Scientist: The target is Activator of Hsp90 ATPase homologue 1/2-like C-terminal domain-containing protein, from Gammaproteobacteria.

Its sequence is: MKTFSVTKQIMINATPEKVFDALTTSDEIVKYYPLNKVVSNWGIGDSVHYKGEVNGEAFTDYGVITEFKRPLTYSYRYWSDNHGTEKTPDNHLTINYTLSLVNGTTELILIQDNITSEEMFTVMNNVVWDMLLNGLKEHMESGMC

The starting minibinder is: SRERFEEFLEEAYEEIKEILEKRRGDDDDFDIDDDEDREAFRELLKRVLPPPFRQLFEEYINQ

The predicted pose of the binder on its target:
């Protein structure tokens, strides 16, 4: 089965600690991503559930944390109700955030891996990740953290 | 920001429209006012976008 991978890079004028916390704190995440809450104990092997609603119907993205090294690396594998697949290990996608300090700013590298739909890849790669990462950047640079 | 969401909706709309036009071949234009085209758009949208944005797209394509 052919799979696709999205890779994105963005520079954020905030410390890696603040950016990492904005990725891993429910109250921060809901400010830039339209979710109701994120539920996790934030340790490697712990679940991380991203919860929200669409037209009054709840959804959950079900994740398991695979890397959590503050302030540099946050990774999880996940499955979503809307993928149209069975919730099995082979049907999970992966997300990796890698942060580094570059000339007083944070370089964030995002990798979304194990995408099996070329159409999903095209939309995630060309539109969705740019919106999400620019939303995080705007949140961090507005001085709200 | 609101402006960023509106730009996102426009860009995602065009991307999904292009996918549907490629499925049909070069001589068929996508028409959001046609019932079959609108339904095809909704079905592809559900497979390619995270759920939080689905309602915003319904409002966008119905205006």
């Amino acid at each position: 089965m052919k799979t696709f991978s999205v890779t994105k890079q963005i520079m954020i004028n905030a410390t890696p600690e603040k950016v990492f916390d904005a990725l891993t704190t429910s109250d921060e995440i809901v400010k830039y991503y339209p979710l109701n809450k994120v539920v996790s104990n934030w340790g490697i092997g712990d679940s991380v559930h991203y919860k929200g609603e669409v037209n009054g119907e709840a959804f959950t993205d079900y994740g398991v944390i695979t890397e959590f090294k503050r302030p540099l690396t946050y990774s999880y594998r996940y499955w979503s109700d809307n993928h149209g697949t069975e919730k099995t290990p082979d049907n999970h996608l992966t997300i990796n955030y890698t942060l580094s300090l570059v000339n007083g700013t944070t370089e964030l590298i995002l990798i979304q891996d194990n995408i099996t739909s070329e159409e999903m890849f095209t939309v995630m790669n060309n539109v969705v990740w740019d919106m999400l990462l620019n939303g995080l950047k705007e949140h961090m640079e507005s001085g709200m953290c | 920001s609101r402006e960023r969401f509106e730009e996102f909706l426009e860009e995602a709309y065009e991307e999904i429209k292009e996918i549907l036009e490629k499925r049909r071949g070069d001589d068929d234009d996508f028409d959001i006012d046609d019932d079959e085209d609108r339904e095809a758009f909704r079905e592809l949208l559900k497979r390619v976008l995270p759920p939080p944005f689905r309602q915003l797209f319904e409002e966008y394509i119905n205006q």

Colleague: All the structures and outcomes we discuss are computed predictions, with no assay behind them.

Scientist: What does the first round's change to the binder, Leu45Ala, do?

Colleague: It ranks higher and becomes the best design so far. Neither side chain at this helix 2 position touches the target steadily. Binder Ser1 gains a backbone hydrogen bond to target Glu138, but nothing local explains the improvement.

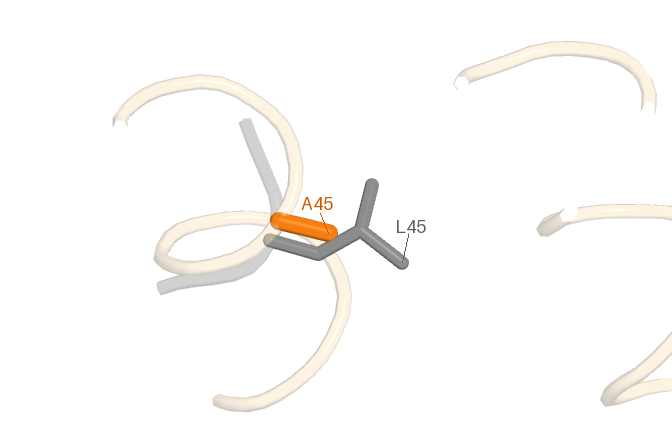
Leu45Ala, with the old side chain gray and the new orange; target residues, blue in close-ups, are too distant to appear here. The close-ups each come from a single predicted structure, whose polar contacts are dashed; the text counts only contacts that most of the models share.

Scientist: Building on that, what about Arg23Tyr + Leu49Ala + Phe53Val?

Colleague: It is expected to reduce affinity and is dropped. Tyr23 trades a salt bridge with target Glu119 for a hydrogen bond and packing, Ala49 loses a backbone hydrogen bond to target Asn82, and the short Val53 no longer reaches target Tyr33 and Pro34. Any of these could contribute.

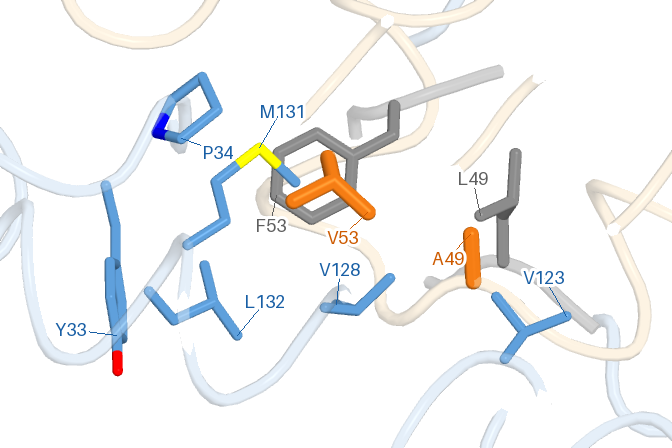
Phe53Val and Leu49Ala, with target Tyr33, Pro34, Val128, Met131 and Leu132.

Scientist: And Gln55Leu, in helix 3?

Colleague: It ranks about level and is not kept. Glutamine rests against target Val54 and Asn55, whereas leucine meets Val54, Glu57 and Phe59, apparently an even trade in this design.

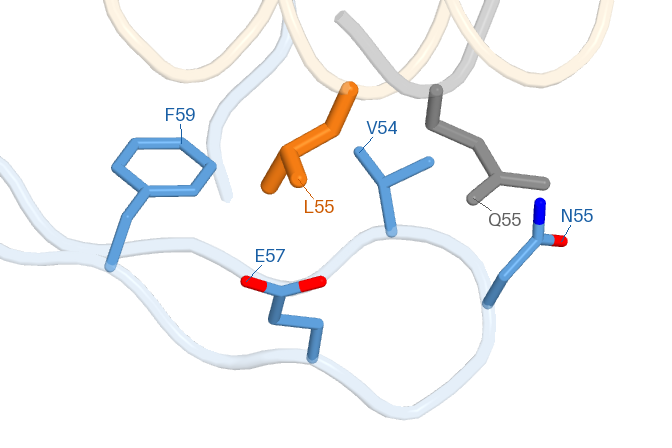
Gln55Leu, with target Val54, Asn55, Glu57 and Phe59.

Scientist: How does Lys46Arg fare?

Colleague: Predicted affinity hardly moves, so lysine stays. Both residues hydrogen bond to target Asn82 through the backbone, which probably makes the swap between positive side chains unimportant.

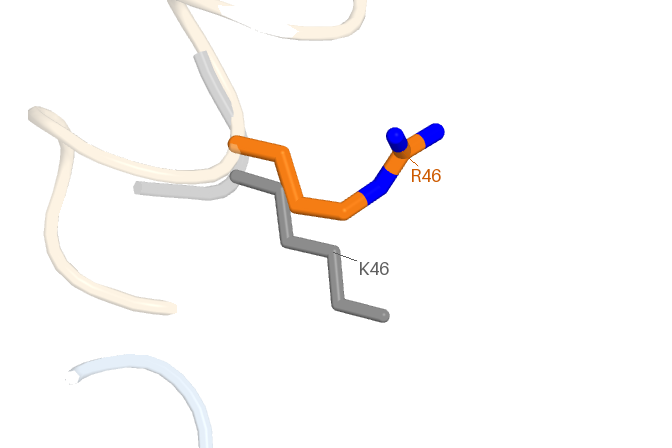
Lys46Arg, with no target residue near enough to draw.

Scientist: What comes of Arg4Pro + Ile19Tyr + Arg23Lys?

Colleague: It ranks far lower, and the binder cannot be placed reliably. In the best design so far, Arg4 pairs with target Glu138, while Ile19 and Arg23 meet target Glu119. Proline removes a charge and may distort helix 1, though its effect is not isolated.

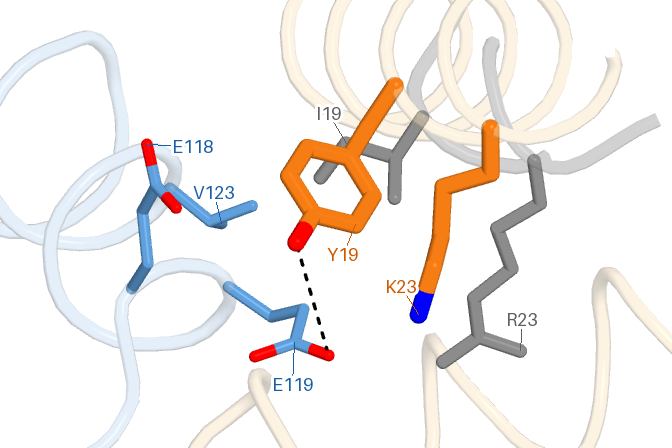
Ile19Tyr and Arg23Lys, with target Glu118, Glu119 and Val123.

Scientist: What about Val48Ala alone?

Colleague: That is predicted to destabilize the complex. From helix 2, valine nestles against target Glu119, Met120 and Val123, but alanine reaches only Val123. The branched side chain seems to supply useful packing, and it stays.

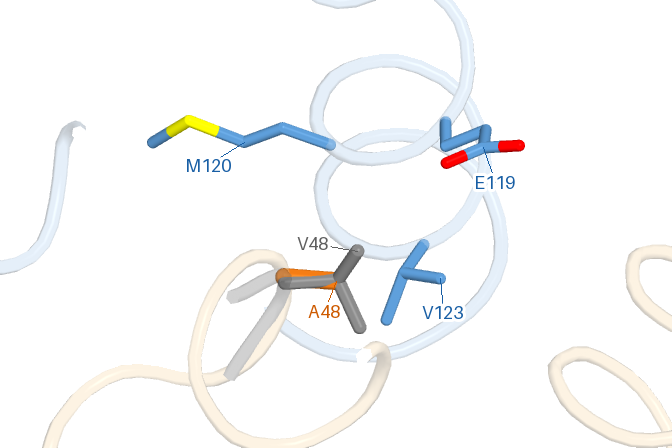
Val48Ala, with target Glu119, Met120 and Val123.

Scientist: And Phe8Leu + Arg47Ser + Pro50Thr?

Colleague: It is expected to be a much weaker binder, with no trustworthy bound structure. Phe8 and Pro50 ordinarily cover a hydrophobic patch of target Met124, Val127, Val128 and Met131, while Arg47 only grazes target Asn82. Disturbing that cover is a plausible cause.

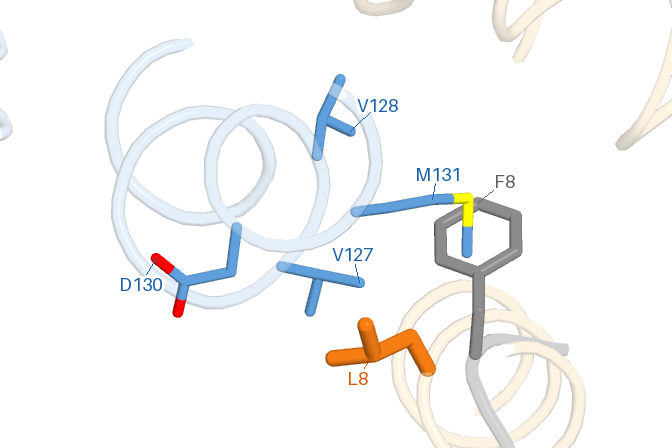
Phe8Leu, with target Val127, Val128, Asp130 and Met131.

Scientist: What does Arg54Gly do?

Colleague: The ranking is essentially unchanged, so arginine remains. It only brushes target Asn82, and glycine makes no lasting contact, suggesting there is little to lose here.

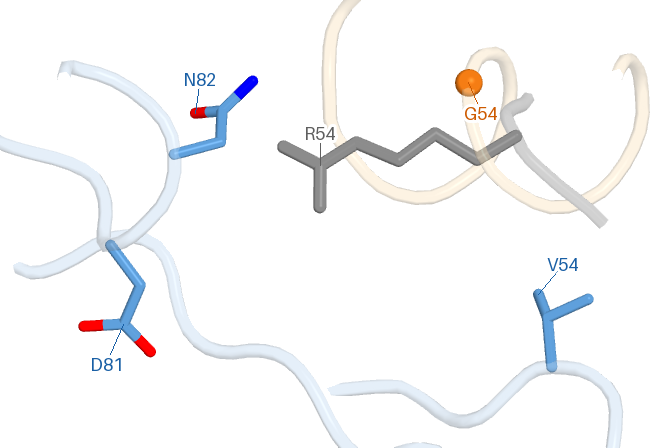
Arg54Gly, with target Val54, Asp81 and Asn82.

Scientist: How about Ala40Glu + Pro51Ala + Phe57Leu?

Colleague: This is predicted to stabilize the complex, and all three changes carry forward. Positions 40 and 57 stay off the interface, and Ala51 lies against target Phe59 as proline does. Elsewhere, binder Glu15, Lys46 and Phe53 gain packing with target Val123, Asn82 and Val128, respectively. The binder may settle differently, but no single change can take the credit.

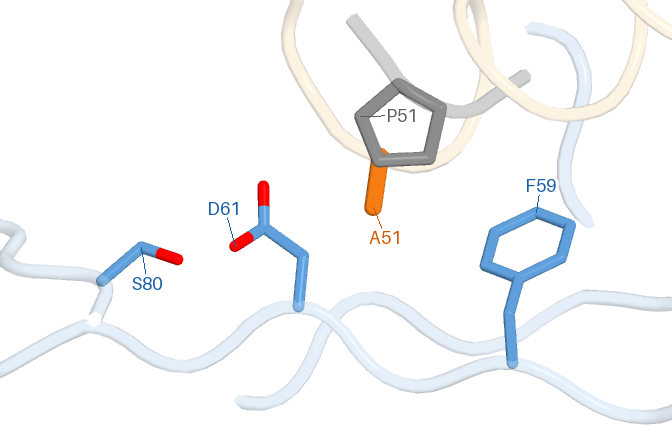
Pro51Ala, with target Phe59, Asp61 and Ser80.

Scientist: What follows from Ser1Tyr + Phe8Met + Pro52Tyr?

Colleague: The design is far inferior by the score. Tyr1 loses the backbone hydrogen bond to target Glu138, and Met8 keeps target Met131 but gives up Val127 and Val128. Tyr52 adds target Leu35 to its neighbors. Thinner hydrophobic cover or the loss of proline's rigidity might be responsible.

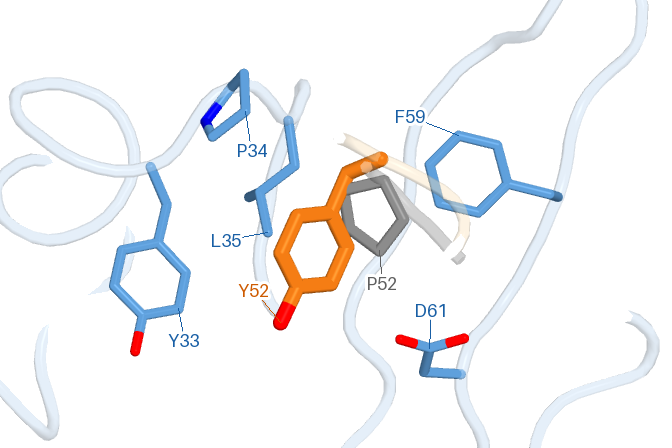
Pro52Tyr, with target Tyr33, Pro34, Leu35, Phe59 and Asp61.

Scientist: And Gln55Leu again, on the best design so far?

Colleague: This time it is expected to enhance affinity and is kept. Glutamine here touches only target Val54, while leucine also reaches Glu57, and binder Leu56 joins in against Val54. That nonpolar packing may outweigh binder Glu58 coming close to the like-charged target Glu57. A change's value can depend on the sequence around it.

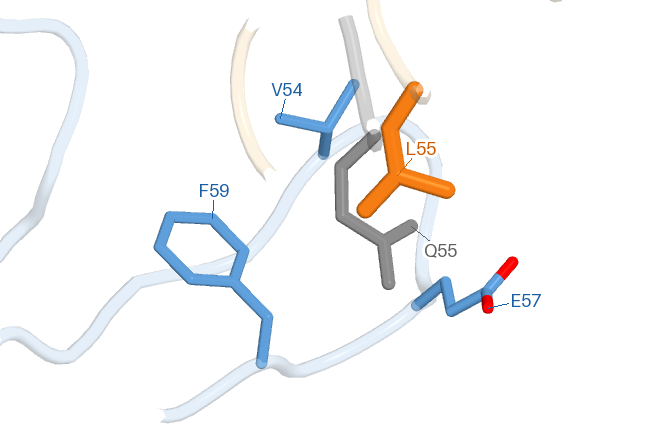
Gln55Leu, with target Val54, Glu57 and Phe59.

Scientist: What about Ala12Lys + Pro50Gln + Glu59Gln?

Colleague: It ranks far lower and yields no dependable model of the complex. Ala12 and Glu59 only skim the target beforehand, whereas Pro50 sits on target Met124 and Val128. Both rounds replacing this loop proline with a polar residue go badly, though neither isolates it, and lysine near the target's nonpolar Val127 could also hurt.

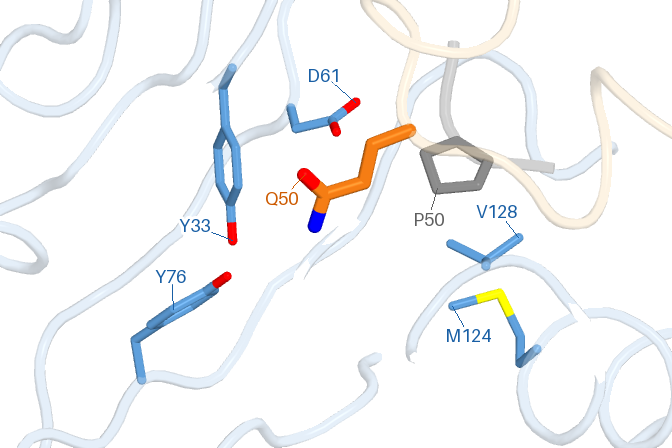
Pro50Gln, with target Tyr33, Asp61, Tyr76, Met124 and Val128.

Scientist: How does Arg4Ser + Glu11Asp + Ile19Phe do?

Colleague: It is expected to be a weaker binder. Ser4 loses arginine's salt bridge to target Glu138 and its hydrogen bond to the target's Met131 backbone. Asp11 now leans on target Val127 and Phe19 adds target Glu118, apparently without compensating.

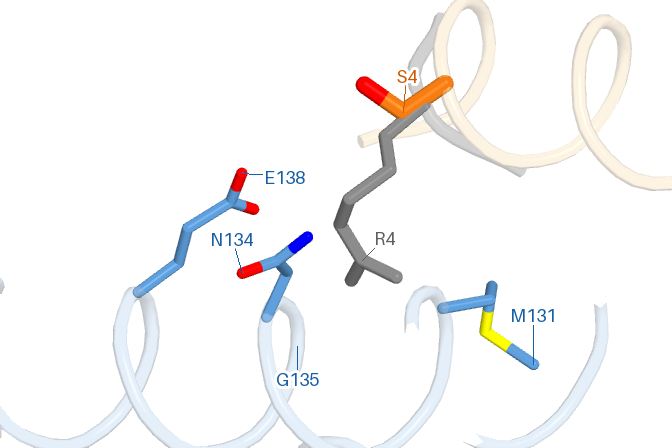
Arg4Ser, with target Met131, Asn134, Gly135 and Glu138.

Scientist: And Arg4Gln + Glu15Tyr + Pro52Trp?

Colleague: That combination is predicted to destabilize the complex. Gln4 forfeits the same arginine interactions, while Tyr15 preserves the hydrogen bond to target Asn126. Trp52 spreads onto target Tyr33, Val128, Met131 and Leu132, but binder Phe8, Leu44 and Lys46 each lose some packing. A bulky residue may gain contacts at the expense of others.

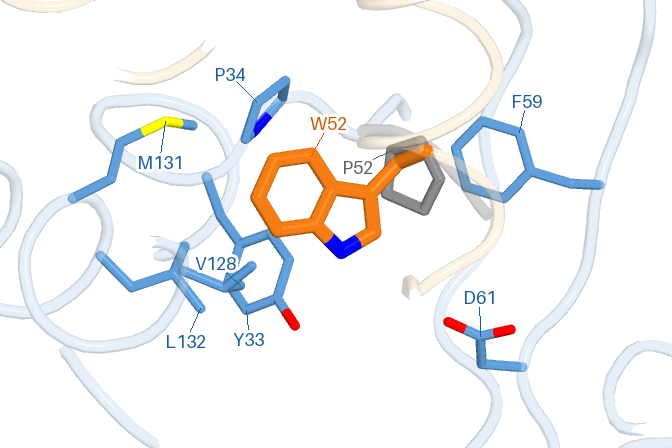
Pro52Trp, with target Tyr33, Pro34, Phe59, Val128, Met131 and Leu132.

Scientist: What happens with Ile19Phe + Arg23Lys + Leu56Ser?

Colleague: It is inferior by the score. Phe19 adds target Glu118 and Thr122, but Lys23 loses the salt bridge to target Glu119. The small, polar Ser56 gives up leucine's packing against target Pro34 and Val54. This round cannot separate their effects.

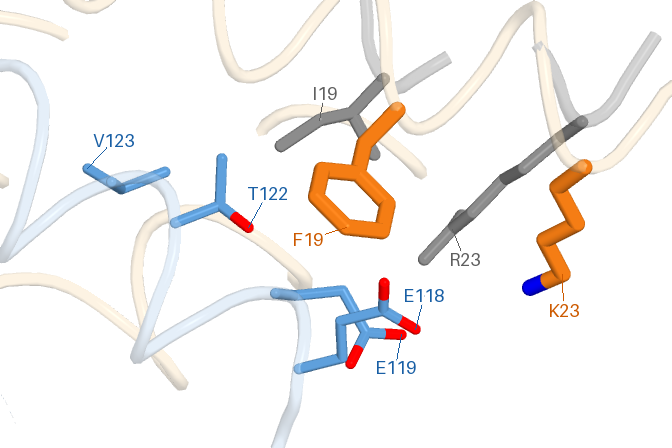
Ile19Phe and Arg23Lys, with target Glu118, Glu119, Thr122 and Val123.

Scientist: And Arg23Glu by itself?

Colleague: It ranks about the same and is not adopted. A salt bridge with target Glu119 becomes a meeting of like charges at no evident cost. That bridge probably contributes little, which points to the accompanying changes in the earlier rounds that replace Arg23.

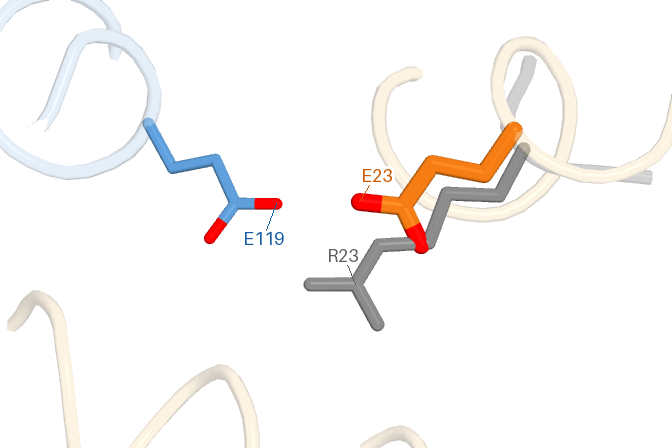
Arg23Glu, with target Glu119.

Scientist: What about Phe53Leu + Arg54Phe + Glu58Lys, all in helix 3?

Colleague: The result is superior by the score and becomes the best design so far. Lys58 turns a likely repulsion from target Glu57 into a salt bridge. Leu53 lets go of target Val128 and Leu132 but holds Met131 and, unlike the earlier valine, Tyr33 and Pro34. Phe54 hardly meets the target. The charge pairing is an appealing explanation, though it is not tested alone.

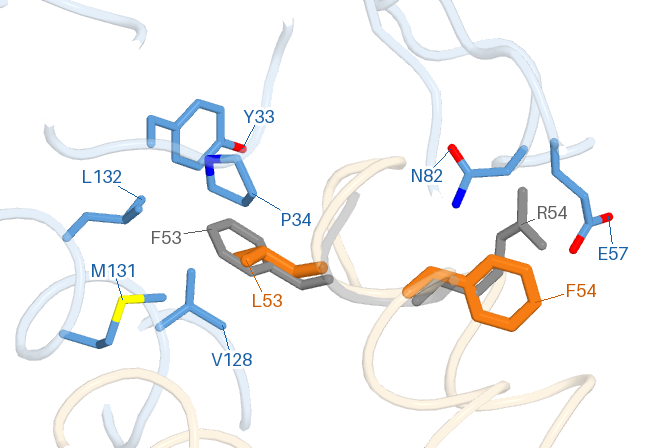
Phe53Leu and Arg54Phe, with target Tyr33, Pro34, Glu57, Asn82 and Met131.

Scientist: How does Ala51Glu compare?

Colleague: Predicted stability is much the same, so alanine stays. Both touch target Phe59. Glutamate gains a hydrogen bond to target Asn82, but the backbone bond to target Asp61 goes, as do those from binder Leu49 to target Asn82 and His83. Gains and losses may cancel.

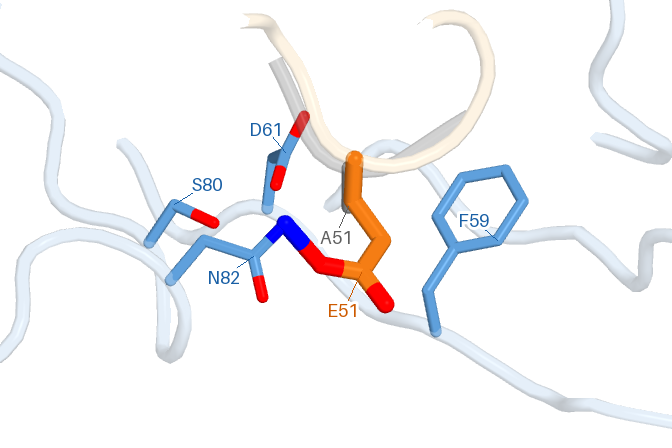
Ala51Glu, with target Phe59, Asp61, Ser80 and Asn82.

Scientist: And Tyr13Lys + Glu18Arg + Leu56Lys?

Colleague: It ranks about level and is not kept. Positions 13 and 18 make no regular target contact before or after. Lys56 loses target Pro34 but still lies against Val54, perhaps because its long carbon chain can stand in for leucine as serine cannot.

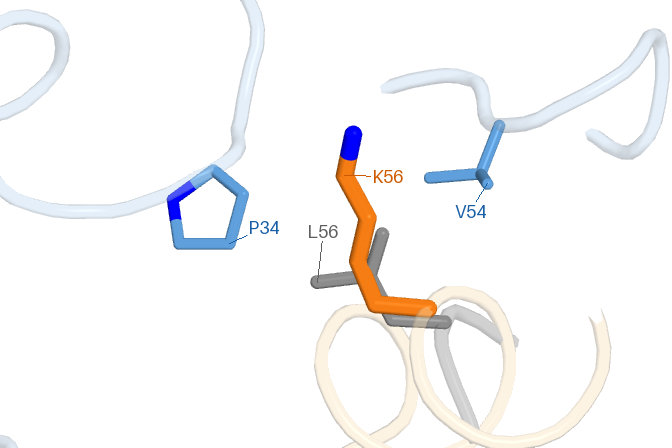
Leu56Lys, with target Pro34 and Val54.

Scientist: Which design is best overall?

Colleague: The one carrying Ala40Glu + Leu45Ala + Pro51Ala + Phe53Leu + Arg54Phe + Gln55Leu + Phe57Leu + Glu58Lys. It ranks far higher than the start, and its interface is predicted with confidence.

Its sequence is: SRERFEEFLEEAYEEIKEILEKRRGDDDDFDIDDDEDREEFRELAKRVLPAPLFLLLKEYINQ

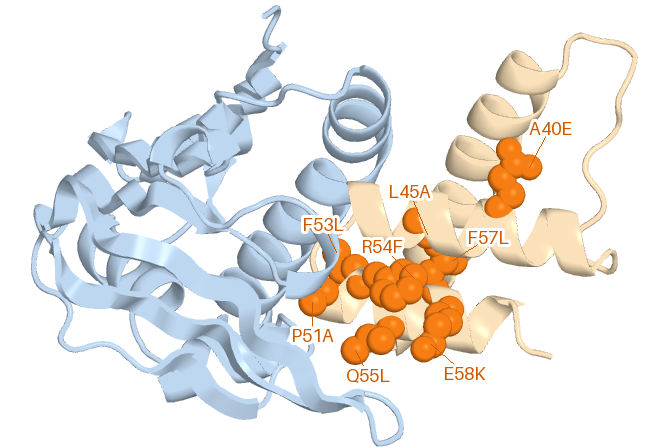
The final complex, with the target pale blue, the binder pale orange and side chains that differ from the start as orange spheres.

Scientist: So what does this target want from a binder?

Colleague: The predictions favor a hydrophobic center with selected charges around it. Binder Phe8, Val48 and Pro50 cover the target's helical surface from Met120 to Met131 with an aromatic ring, a branched side chain and a rigid loop residue, though only valine's contribution is isolated. Binder Pro52 and a nonpolar residue at 53 with leucine's reach meet target Tyr33 and Pro34. Leucine at binder position 55 and a long side chain at 56 suit target Val54.

Positive charges are favored at binder positions 4 and 58, with arginine facing target Glu138 and lysine facing target Glu57, while charge at 23 seems to matter little. The predictions argue against shrinking Val48 and, on the less certain evidence of combined changes, against replacing Arg4, Phe8 or Pro50, putting bulky aromatics at 19 or 52, or leaving short side chains at 53 or 56.